Substitutions in an antibody Fv modelled against the antitoxin HicB

The target was the antitoxin HicB from Micrococcaceae, possibly a single domain of it. Its site spanned several strands, their connecting loops and nearby helices. Every structure and binding outcome described here was computed, and none was measured.

Target sequence: MTKKITVTANRWAHGWELIIDEDKATQVRSLAKAQQQVRDYFDTLEPELDHSDLVVHLVYADVEEELRQAREAQAAARKAEEEAAQKVRAVVAQLRSEGVSLADTAALLEVSKSRIQQLQAA

Starting Fv: VH: QVQLQESGPGLVKPSETLSLTCTVSGGSSSGLSGRSGWIRQPPGKGLEWIGSIFHNGIADYNPSLKSRVTISVDTSKNQFSLKMNSMTAADTAVYYCARTNNALLRGLPRGGGSLFAYWGQGTLVTVSS VL: QSALTQPPSVSGAPGQRVAISCTGSSANIGAGSNVHWYQQLPRTAPKLLIYGNNKRPSGVPDRFSGSQSGTSASLVITGLQPEDEADYFCQSDDYGIPTLVFGTGTKVTVL

The two are predicted to dock like this:
């Protein structure tokens, strides 16, 4: 079972303090090592539990809001791409059911005939 | 309530090694989670950071002292220690151990290395023949 | 440079306002390190007075306040009282060296 925890990062002179809660903290020289360091910390603190699935969500207050906004924009873009793909598949299905040839369908959509075959198979 | 107590000799001969231990009691003792540090103050003078250490033994030192200082931690005893080699009269000072407060740190993006919320009472170390 | 610069002393009469400057550089306060302040009463250990530039830990009276701007920080004591006579030190991370740097210390005298 994947377990996610939020860890606050504080930038100090020699690296990053990782604050888990008021009683638990550790550190890394680079945030790239934070995932493994937090797992190692919990392996020491709670050796009877399996922490291999522990996922660390880092928060750095200086950029938290900007990063949240960027992630929301990325998710919206992925959804828009999915919706556009569904609409294109629907157009292909309609044209083909009306008897429009593969070649003519490809011409209308400005793609190759093989692309039309891919969209029909989906 | 978190309490810190320095222990070790108050007199050290020139050229010998100072060894101090800080024992942490009270509050949460989750393996000395958070930053522990050593600070000194020569009589009548200011404060000087010596170094800091985390539970996993990773230590960082004042560059001016680094060549002769070692800080270590024993999480099973809730202790951290200072060794300083080649002591001279200039090293005569009150030596403090100190620790951070993780709850206060959570509200800060930067500058956490300088936050020392809990201090020992200090121990005077005199370097004299 | 291994220290933040503070005036050696400031003084005031009871009830007055005193201010203590703490001057750093672009590598410490100017790089966005939070500044912390410590009060050291005679013959005692330092005590955390202000953290995170302007925050008071529990038990510190609201006549103590802190601020930061540019490469400098300031501690202000309003309503000065005789028990405020002490040494005051600022502290900051320095990201350039790197190290931690204390201020040179300021003795507050209550007249």
């Amino acid at each position: 079972m994947t377990k996610k925890i939020t860890v606050t990062a504080n930038r100090w002179a020699h690296g990053w303090e990782l604050i888990i809660d008021e009683d638990k903290a550790t550190q890394v020289r680079s945030l790239a090592k934070a995932q493994q360091q937090v797992r190692d910390y919990f392996d020491t603190l709670e050796p009877e539990l399996d922490h291999s699935d522990l996922v660390v969500h880092l928060v750095y207050a200086d950029v938290e809001e900007e990063l949240r906004q960027a992630r929301e924009a990325q998710a919206a873009a992925r959804k828009a791409e999915e919706e556009a793909a569904q609409k294109v598949r629907a157009v292909v299905a309609q044209l083909r059911s009306e008897g429009v040839s593969l070649a003519d369908t490809a011409a209308l959509l400005e793609v190759s005939k093989s692309r039309i075959q891919q969209l029909q198979a989906a | 309530q978190v309490q810190l107590q320095e222990s070790g000799p108050g007199l050290v001969k020139p050229s010998e090694t100072l060894s101090l231990t800080c024992t942490v009691s009270g509050g949460s003792s989750s393996g000395l989670s958070g930053r522990s540090g050593w600070i000194r103050q020569p009589p009548g003078k200011g404060l000087e950071w010596i170094g800091s250490i985390f539970h996993n033994g990773i230590a960082d030192y004042n560059p001016s002292l680094k060549s002769r200082v070692t800080i270590s931690v024993d999480t099973s005893k809730n202790q951290f220690s200072l060794k300083m080699n080649s002591m001279t009269a200039a090293d005569t000072a009150v030596y403090y151990c100190a620790r951070t407060n993780n709850a206060l740190l959570r509200g800060l993006p930067r500058g956490g290395g300088s936050l020392f919320a809990y201090w020992g009472q200090g121990t005077l170390v005199t370097v004299s023949s | 440079q291994s220290a933040l610069t503070q005036p050696p002393s400031v003084s005031g009469a009871p009830g007055q306002r005193v201010a203590i400057s703490c001057t750093g550089s672009s590598a410490n306060i100017g790089a966005g390190s939070n500044v912390h302040w410590y009060q050291q009463l005679p013959r005692t250990a330092p005590k955390l007075l202000i953290y995170g530039n302007n925050k008071r830990p529990s038990g510190v009276p609201d006549r103590f306040s802190g601020s930061q701007s540019g490469t400098s920080a300031s501690l202000v004591i309003t309503g000065l009282q005789p028990e405020d006579e002490a040494d005051y030190f600022c502290q900051s991370d320095d990201y350039g060296i790197p190290t931690l740097v204390f201020g040179t210390g300021t003795k507050v005298t209550v007249l």

Numbering runs sequentially along each chain. Binder residues are marked HC (heavy chain) or LC (light chain), and unmarked residues belong to the target. Each step was compared with the working design, the best so far, and substitutions were kept only where stated.

Step 1. With methionine in place of HC Ser33, histidine of HC Phe54, tyrosine of HC Ile58 and tryptophan of HC Arg106, predicted affinity decreased sharply. No reliable pose emerged. HC Ser33 had hydrogen-bonded to Ala25 and Tyr41, HC Phe54 had lain against Trp12, Glu17, Thr26 and Gln27, and the other two had touched Gln27 and Ile19, respectively.

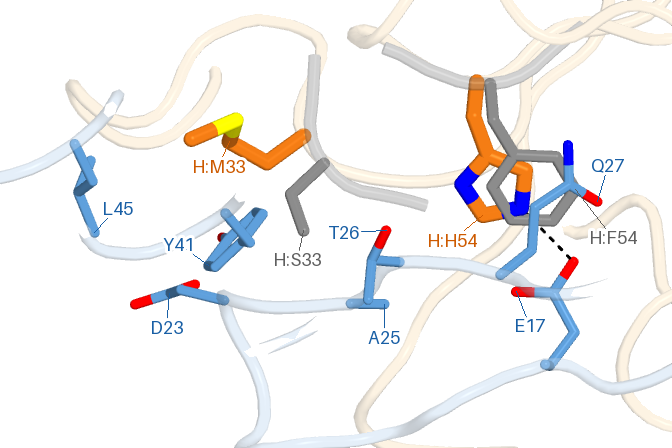
HC Phe54 to histidine and HC Ser33 to methionine near Glu17, Ala25 and Tyr41, with old side chains gray, new ones orange and target residues blue. These views use one predicted model apiece and draw its polar contacts as dashes; some don't hold up in repeat predictions, and the text doesn't count them.

Step 2. Tyrosine in place of both HC Arg35 and HC His55, valine of HC Leu105 and serine of LC Asp93 were expected to reduce affinity greatly. The complex could not be modelled confidently. HC Arg35 had formed a salt bridge with Glu17, which tyrosine cannot supply, while HC His55 and LC Asp93 had hydrogen-bonded to Thr26 and the Ala13 backbone, respectively.

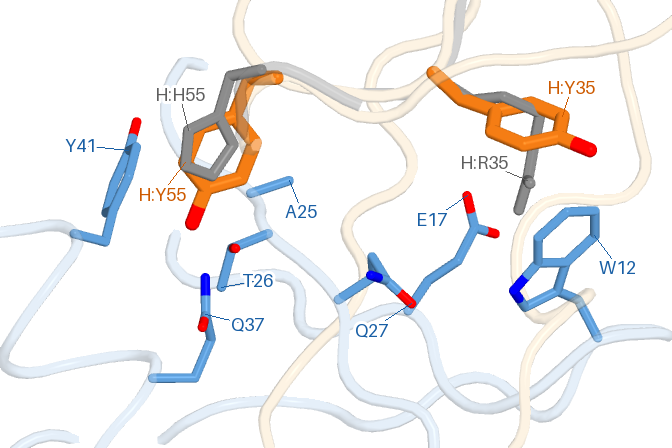
Tyrosines at HC 35 and 55, overlaid on the earlier pose near Trp12, Glu17 and Thr26.

Step 3. With tryptophan in place of LC Tyr95 and isoleucine of LC Leu100, both in CDR-L3, the modelled interface improved. The tryptophan kept only the tyrosine's packing against Arg11, and the isoleucine still met Trp12. The benefit may have arisen elsewhere, as HC Gly113 gained a backbone hydrogen bond with Arg11 and HC Asn102 reached Ile19. This became the working design.

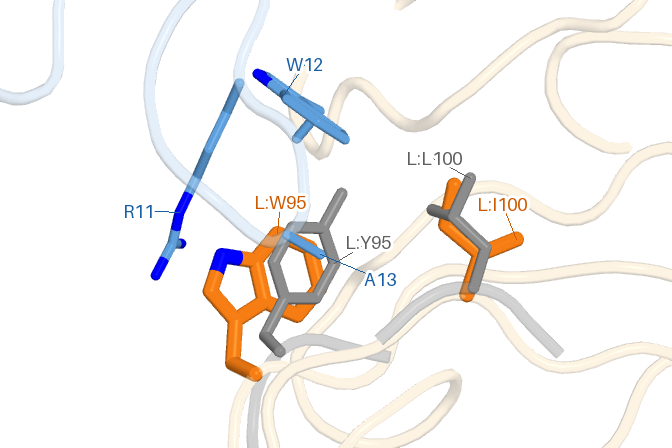
LC Tyr95 to tryptophan and LC Leu100 to isoleucine beside Arg11, Trp12 and Ala13.

Step 4. Given leucine in place of HC Arg106 and arginine of LC Trp95, the Fv was predicted to bind worse. The leucine stayed on Ile19 but exchanged Thr8 for Asp21. The arginine brought positive charge near Arg11, and LC Asp93 lost its bond to Ala13. The contacts did not single out a cause.

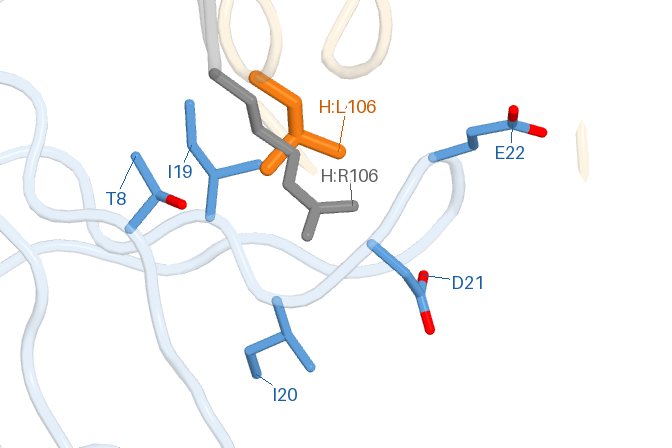
HC Arg106 to leucine near Thr8, Ile19 and Asp21.

Step 5. With leucine in place of HC Asn102 and serine of LC Asp93, the modelled interface deteriorated badly. The leucine touched more residues but could not reproduce asparagine's hydrogen bonds to the Asp21 and Glu22 backbone. The serine lost hold of Trp12 and Ala13. Broader packing apparently did not compensate for these losses.

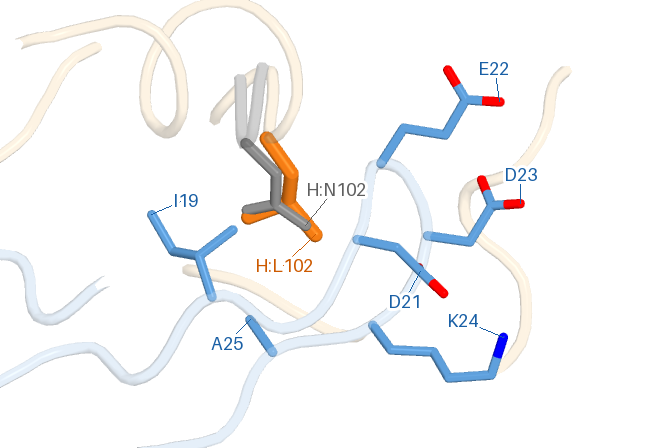
HC Asn102 to leucine beside Ile19 and Asp21 through Ala25.

Step 6. Aspartate in place of HC Ser52 and lysine of LC Thr99 gave what was expected to be a much weaker binder, with no dependable pose. The serine had made no lasting target contact and the threonine had only grazed Ala13, so the old contacts did not explain this.

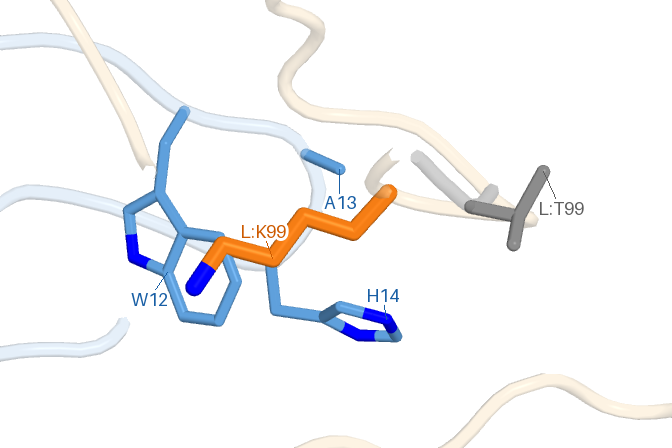
LC Thr99 to lysine, overlaid on the earlier pose near Trp12, Ala13 and His14.

Step 7. Histidine in place of HC Leu108 and asparagine of LC Asp93 decreased predicted affinity steeply, and the Fv could not be placed reliably. The leucine had only brushed Asn10 and Ala61, whereas the aspartate had engaged Trp12 and Ala13. Asparagine has a similar shape, so the charge may have mattered, although it was not tested alone.

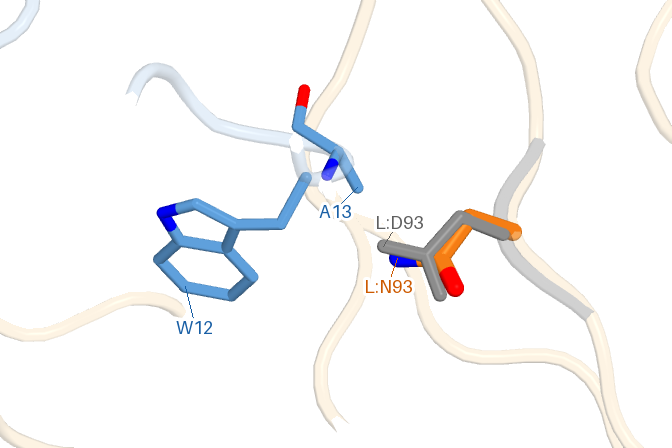
LC Asp93 to asparagine, overlaid on the earlier pose beside Trp12 and Ala13.

Step 8. With arginine in place of HC Phe54 and asparagine of HC Ser114, the variant was predicted to bind far worse. Its pose was uncertain. The serine had scarcely reached Trp12, but the phenylalanine had covered Trp12, Glu17 and Gln27, a surface that perhaps suited a nonpolar ring better than a flexible, charged side chain.

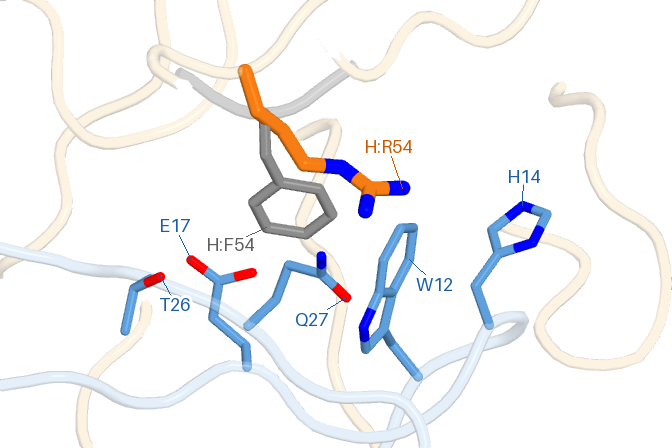
HC Phe54 to arginine near Trp12, Glu17 and Gln27.

Step 9. Leucine in place of HC Arg106 and proline of HC Ser114, both in CDR-H3, were expected to enhance affinity. The leucine again lay on Ile19 and Asp21. The proline packed against Trp12, which serine had only skimmed, and HC Leu105 gained a backbone hydrogen bond to Asn10. Proline's ring plausibly suited the flat indole and may have stiffened the loop. Both substitutions entered the working design.

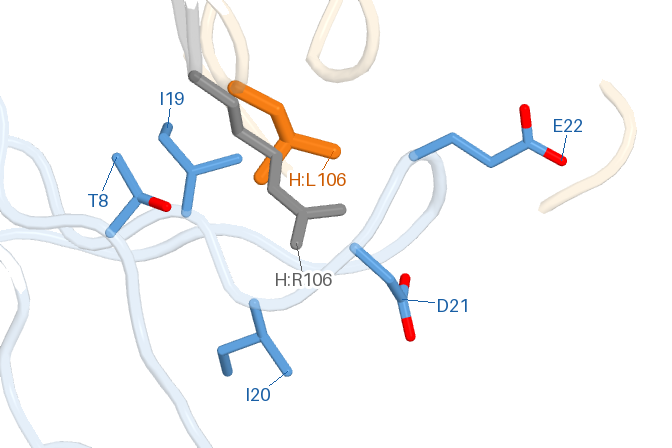
HC Arg106 to leucine beside Thr8, Ile19 and Asp21.

Step 10. With asparagine in place of HC Phe54 and tyrosine of LC Trp95, the modelled interface deteriorated markedly. The asparagine retained Thr26 and Gln27 but lost Glu17, and HC Gly111 lost a backbone bond with Arg11. The tyrosine added contact with Trp12 and had been tolerated in the starting Fv, making the missing phenyl ring the likelier cause.

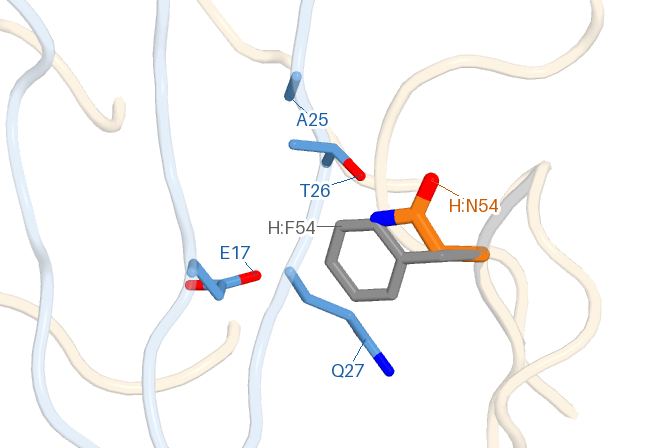
HC Phe54 to asparagine near Glu17, Thr26 and Gln27.

Step 11. With alanine in place of HC Ser33, aspartate of HC Asn56, leucine of HC Gly107 and arginine of LC Trp95, predicted affinity increased. The aspartate turned marginal contacts into hydrogen bonds with Gln27 and Gln37, whose amides are good donors for a carboxylate. The alanine rested on Lys24, giving up serine's bonds to Asp23, Ala25 and Tyr41, and the leucine made no steady contact. The arginine packed against Arg11 and Trp12, so the like charge seen in step 4 was evidently tolerable here. All four joined the working design, with none separately credited.

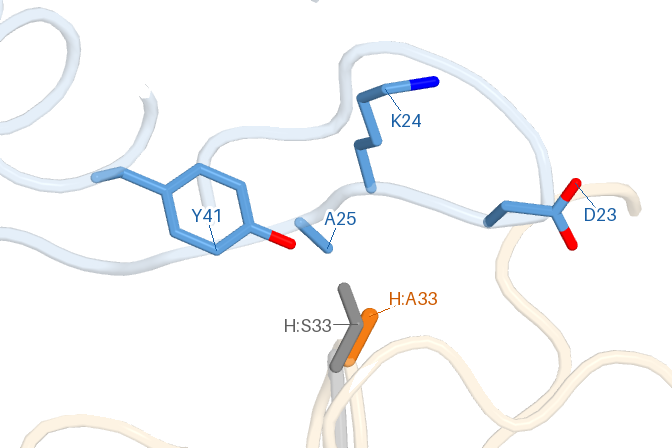
HC Ser33 to alanine near Asp23, Lys24, Ala25 and Tyr41.

Step 12. Isoleucine in place of HC Leu108 and glutamine of LC Asp93 were expected to reduce affinity severely. The isoleucine lost leucine's faint contacts. The longer glutamine still reached Trp12 but lost both packing and hydrogen bonding at Ala13, and HC His55 slipped from Thr26 to Ala25, suggesting a shifted fit.

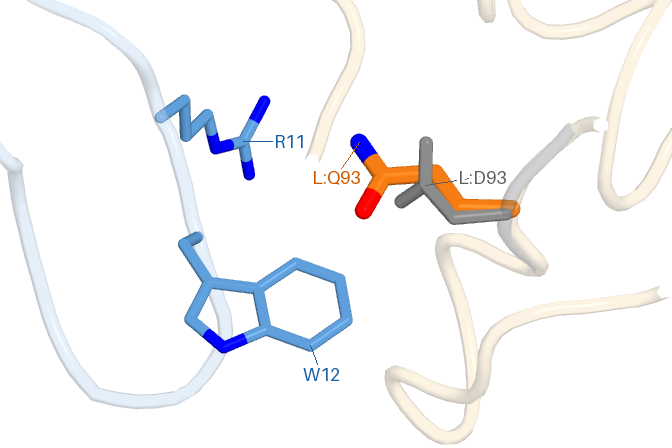
LC Asp93 to glutamine near Arg11 and Trp12, with the old binder overlaid on the new pose.

Step 13. Glycine in place of HC Ser28 and threonine of HC Ser30 left predicted affinity essentially unchanged. A hydrogen bond and a packing contact with Asp23 both faded, suggesting that this end of CDR-H1 contributed little. The working design stayed as it was.

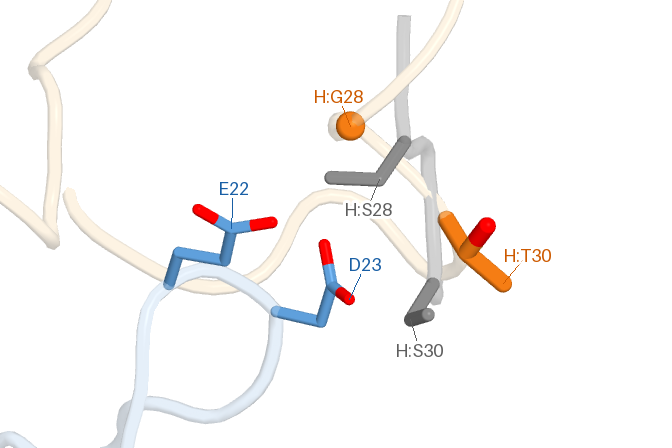
HC Ser28 to glycine and HC Ser30 to threonine near Glu22 and Asp23.

Step 14. With phenylalanine in place of HC Arg35, valine of HC Pro109, asparagine of HC Arg110 and threonine of LC Ile100, the Fv was predicted to bind much worse. No credible pose was found. Neutral side chains could not replace the arginines' salt bridges to Glu17 and Glu66, and threonine offered Trp12 less nonpolar surface. The proline had hardly met Ala61.

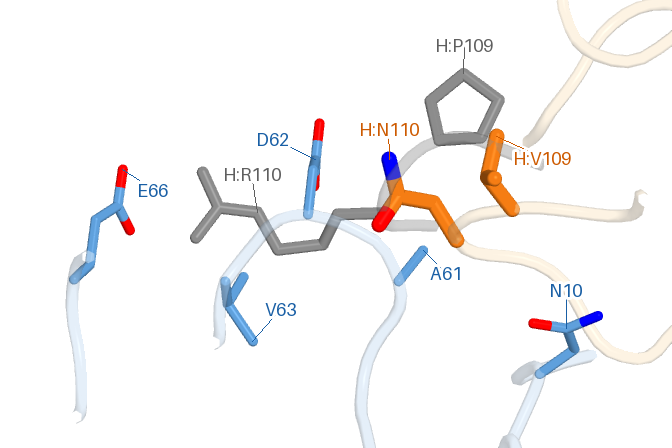
HC Arg110 to asparagine and HC Pro109 to valine, overlaid on the earlier pose near Ala61, Val63 and Glu66.

Step 15. Asparagine in place of HC Asp60 and alanine of HC Gly113 produced what was expected to be a far weaker binder. The asparagine still lay against Trp12 and His14, but the Arg29 salt bridge and His14 hydrogen bond disappeared. The alanine lost glycine's backbone bond with Arg11, perhaps because its methyl group restricted the loop.

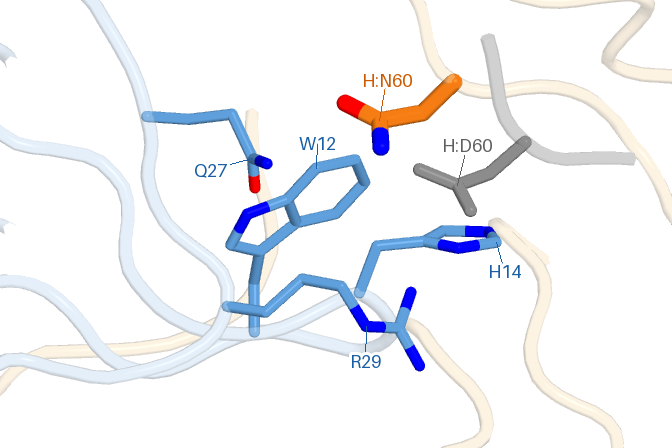
HC Asp60 to asparagine beside Trp12, His14 and Arg29.

Step 16. With glutamate in place of HC Ala59, tyrosine of HC Gly112, phenylalanine of LC Asp93 and leucine of LC Thr99, predicted affinity decreased drastically. The pose was unresolved. Only the aspartate had made firm contacts, with Trp12 and Ala13, but all four replacements were larger, so crowding was also possible.

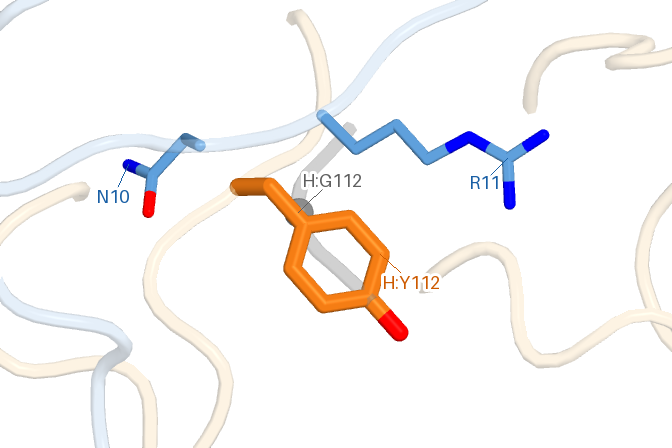
HC Gly112 to tyrosine, overlaid on the earlier pose near Asn10 and Arg11.

The best design came from step 11. It had a confidently modelled interface and was predicted to bind far better than the starting Fv.

Final Fv: VH: QVQLQESGPGLVKPSETLSLTCTVSGGSSSGLAGRSGWIRQPPGKGLEWIGSIFHDGIADYNPSLKSRVTISVDTSKNQFSLKMNSMTAADTAVYYCARTNNALLLLLPRGGGPLFAYWGQGTLVTVSS VL: QSALTQPPSVSGAPGQRVAISCTGSSANIGAGSNVHWYQQLPRTAPKLLIYGNNKRPSGVPDRFSGSQSGTSASLVITGLQPEDEADYFCQSDDRGIPTIVFGTGTKVTVL

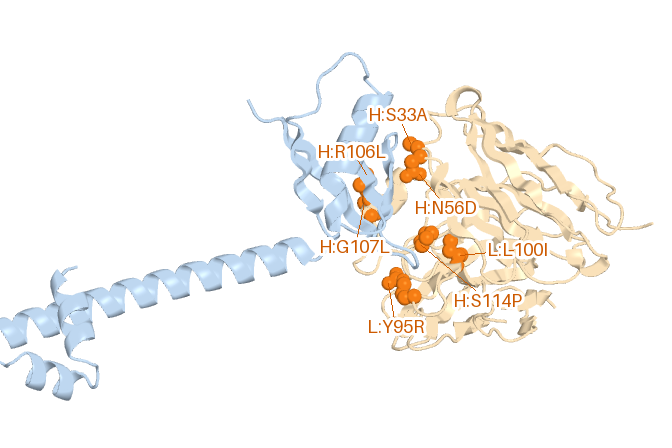
The final complex, with the target pale blue, the binder pale orange and side chains that differ from the start as orange spheres.

The predictions favored surrounding Trp12 with compact nonpolar side chains such as HC Pro114 and LC Ile100, and covering Ile19 with HC Leu105 and HC Leu106. They favored opposite charges for Glu17, Arg29 and Glu66, supplied by HC Arg35, HC Asp60 and HC Arg110. Hydrogen-bonding partners suited Thr26 (HC His55), Gln27 and Gln37 (HC Asp56), and the backbone of Arg11 (HC Gly113), Ala13 (LC Asp93) and Glu22 (HC Asn102).

They argued against neutralizing those salt bridges, replacing the phenyl ring of HC Phe54 with a polar group, enlarging HC Gly113 or changing LC Asp93, since every such variant was predicted to bind far worse. Substitutions always came in groups, so these preferences for single positions remained inferences.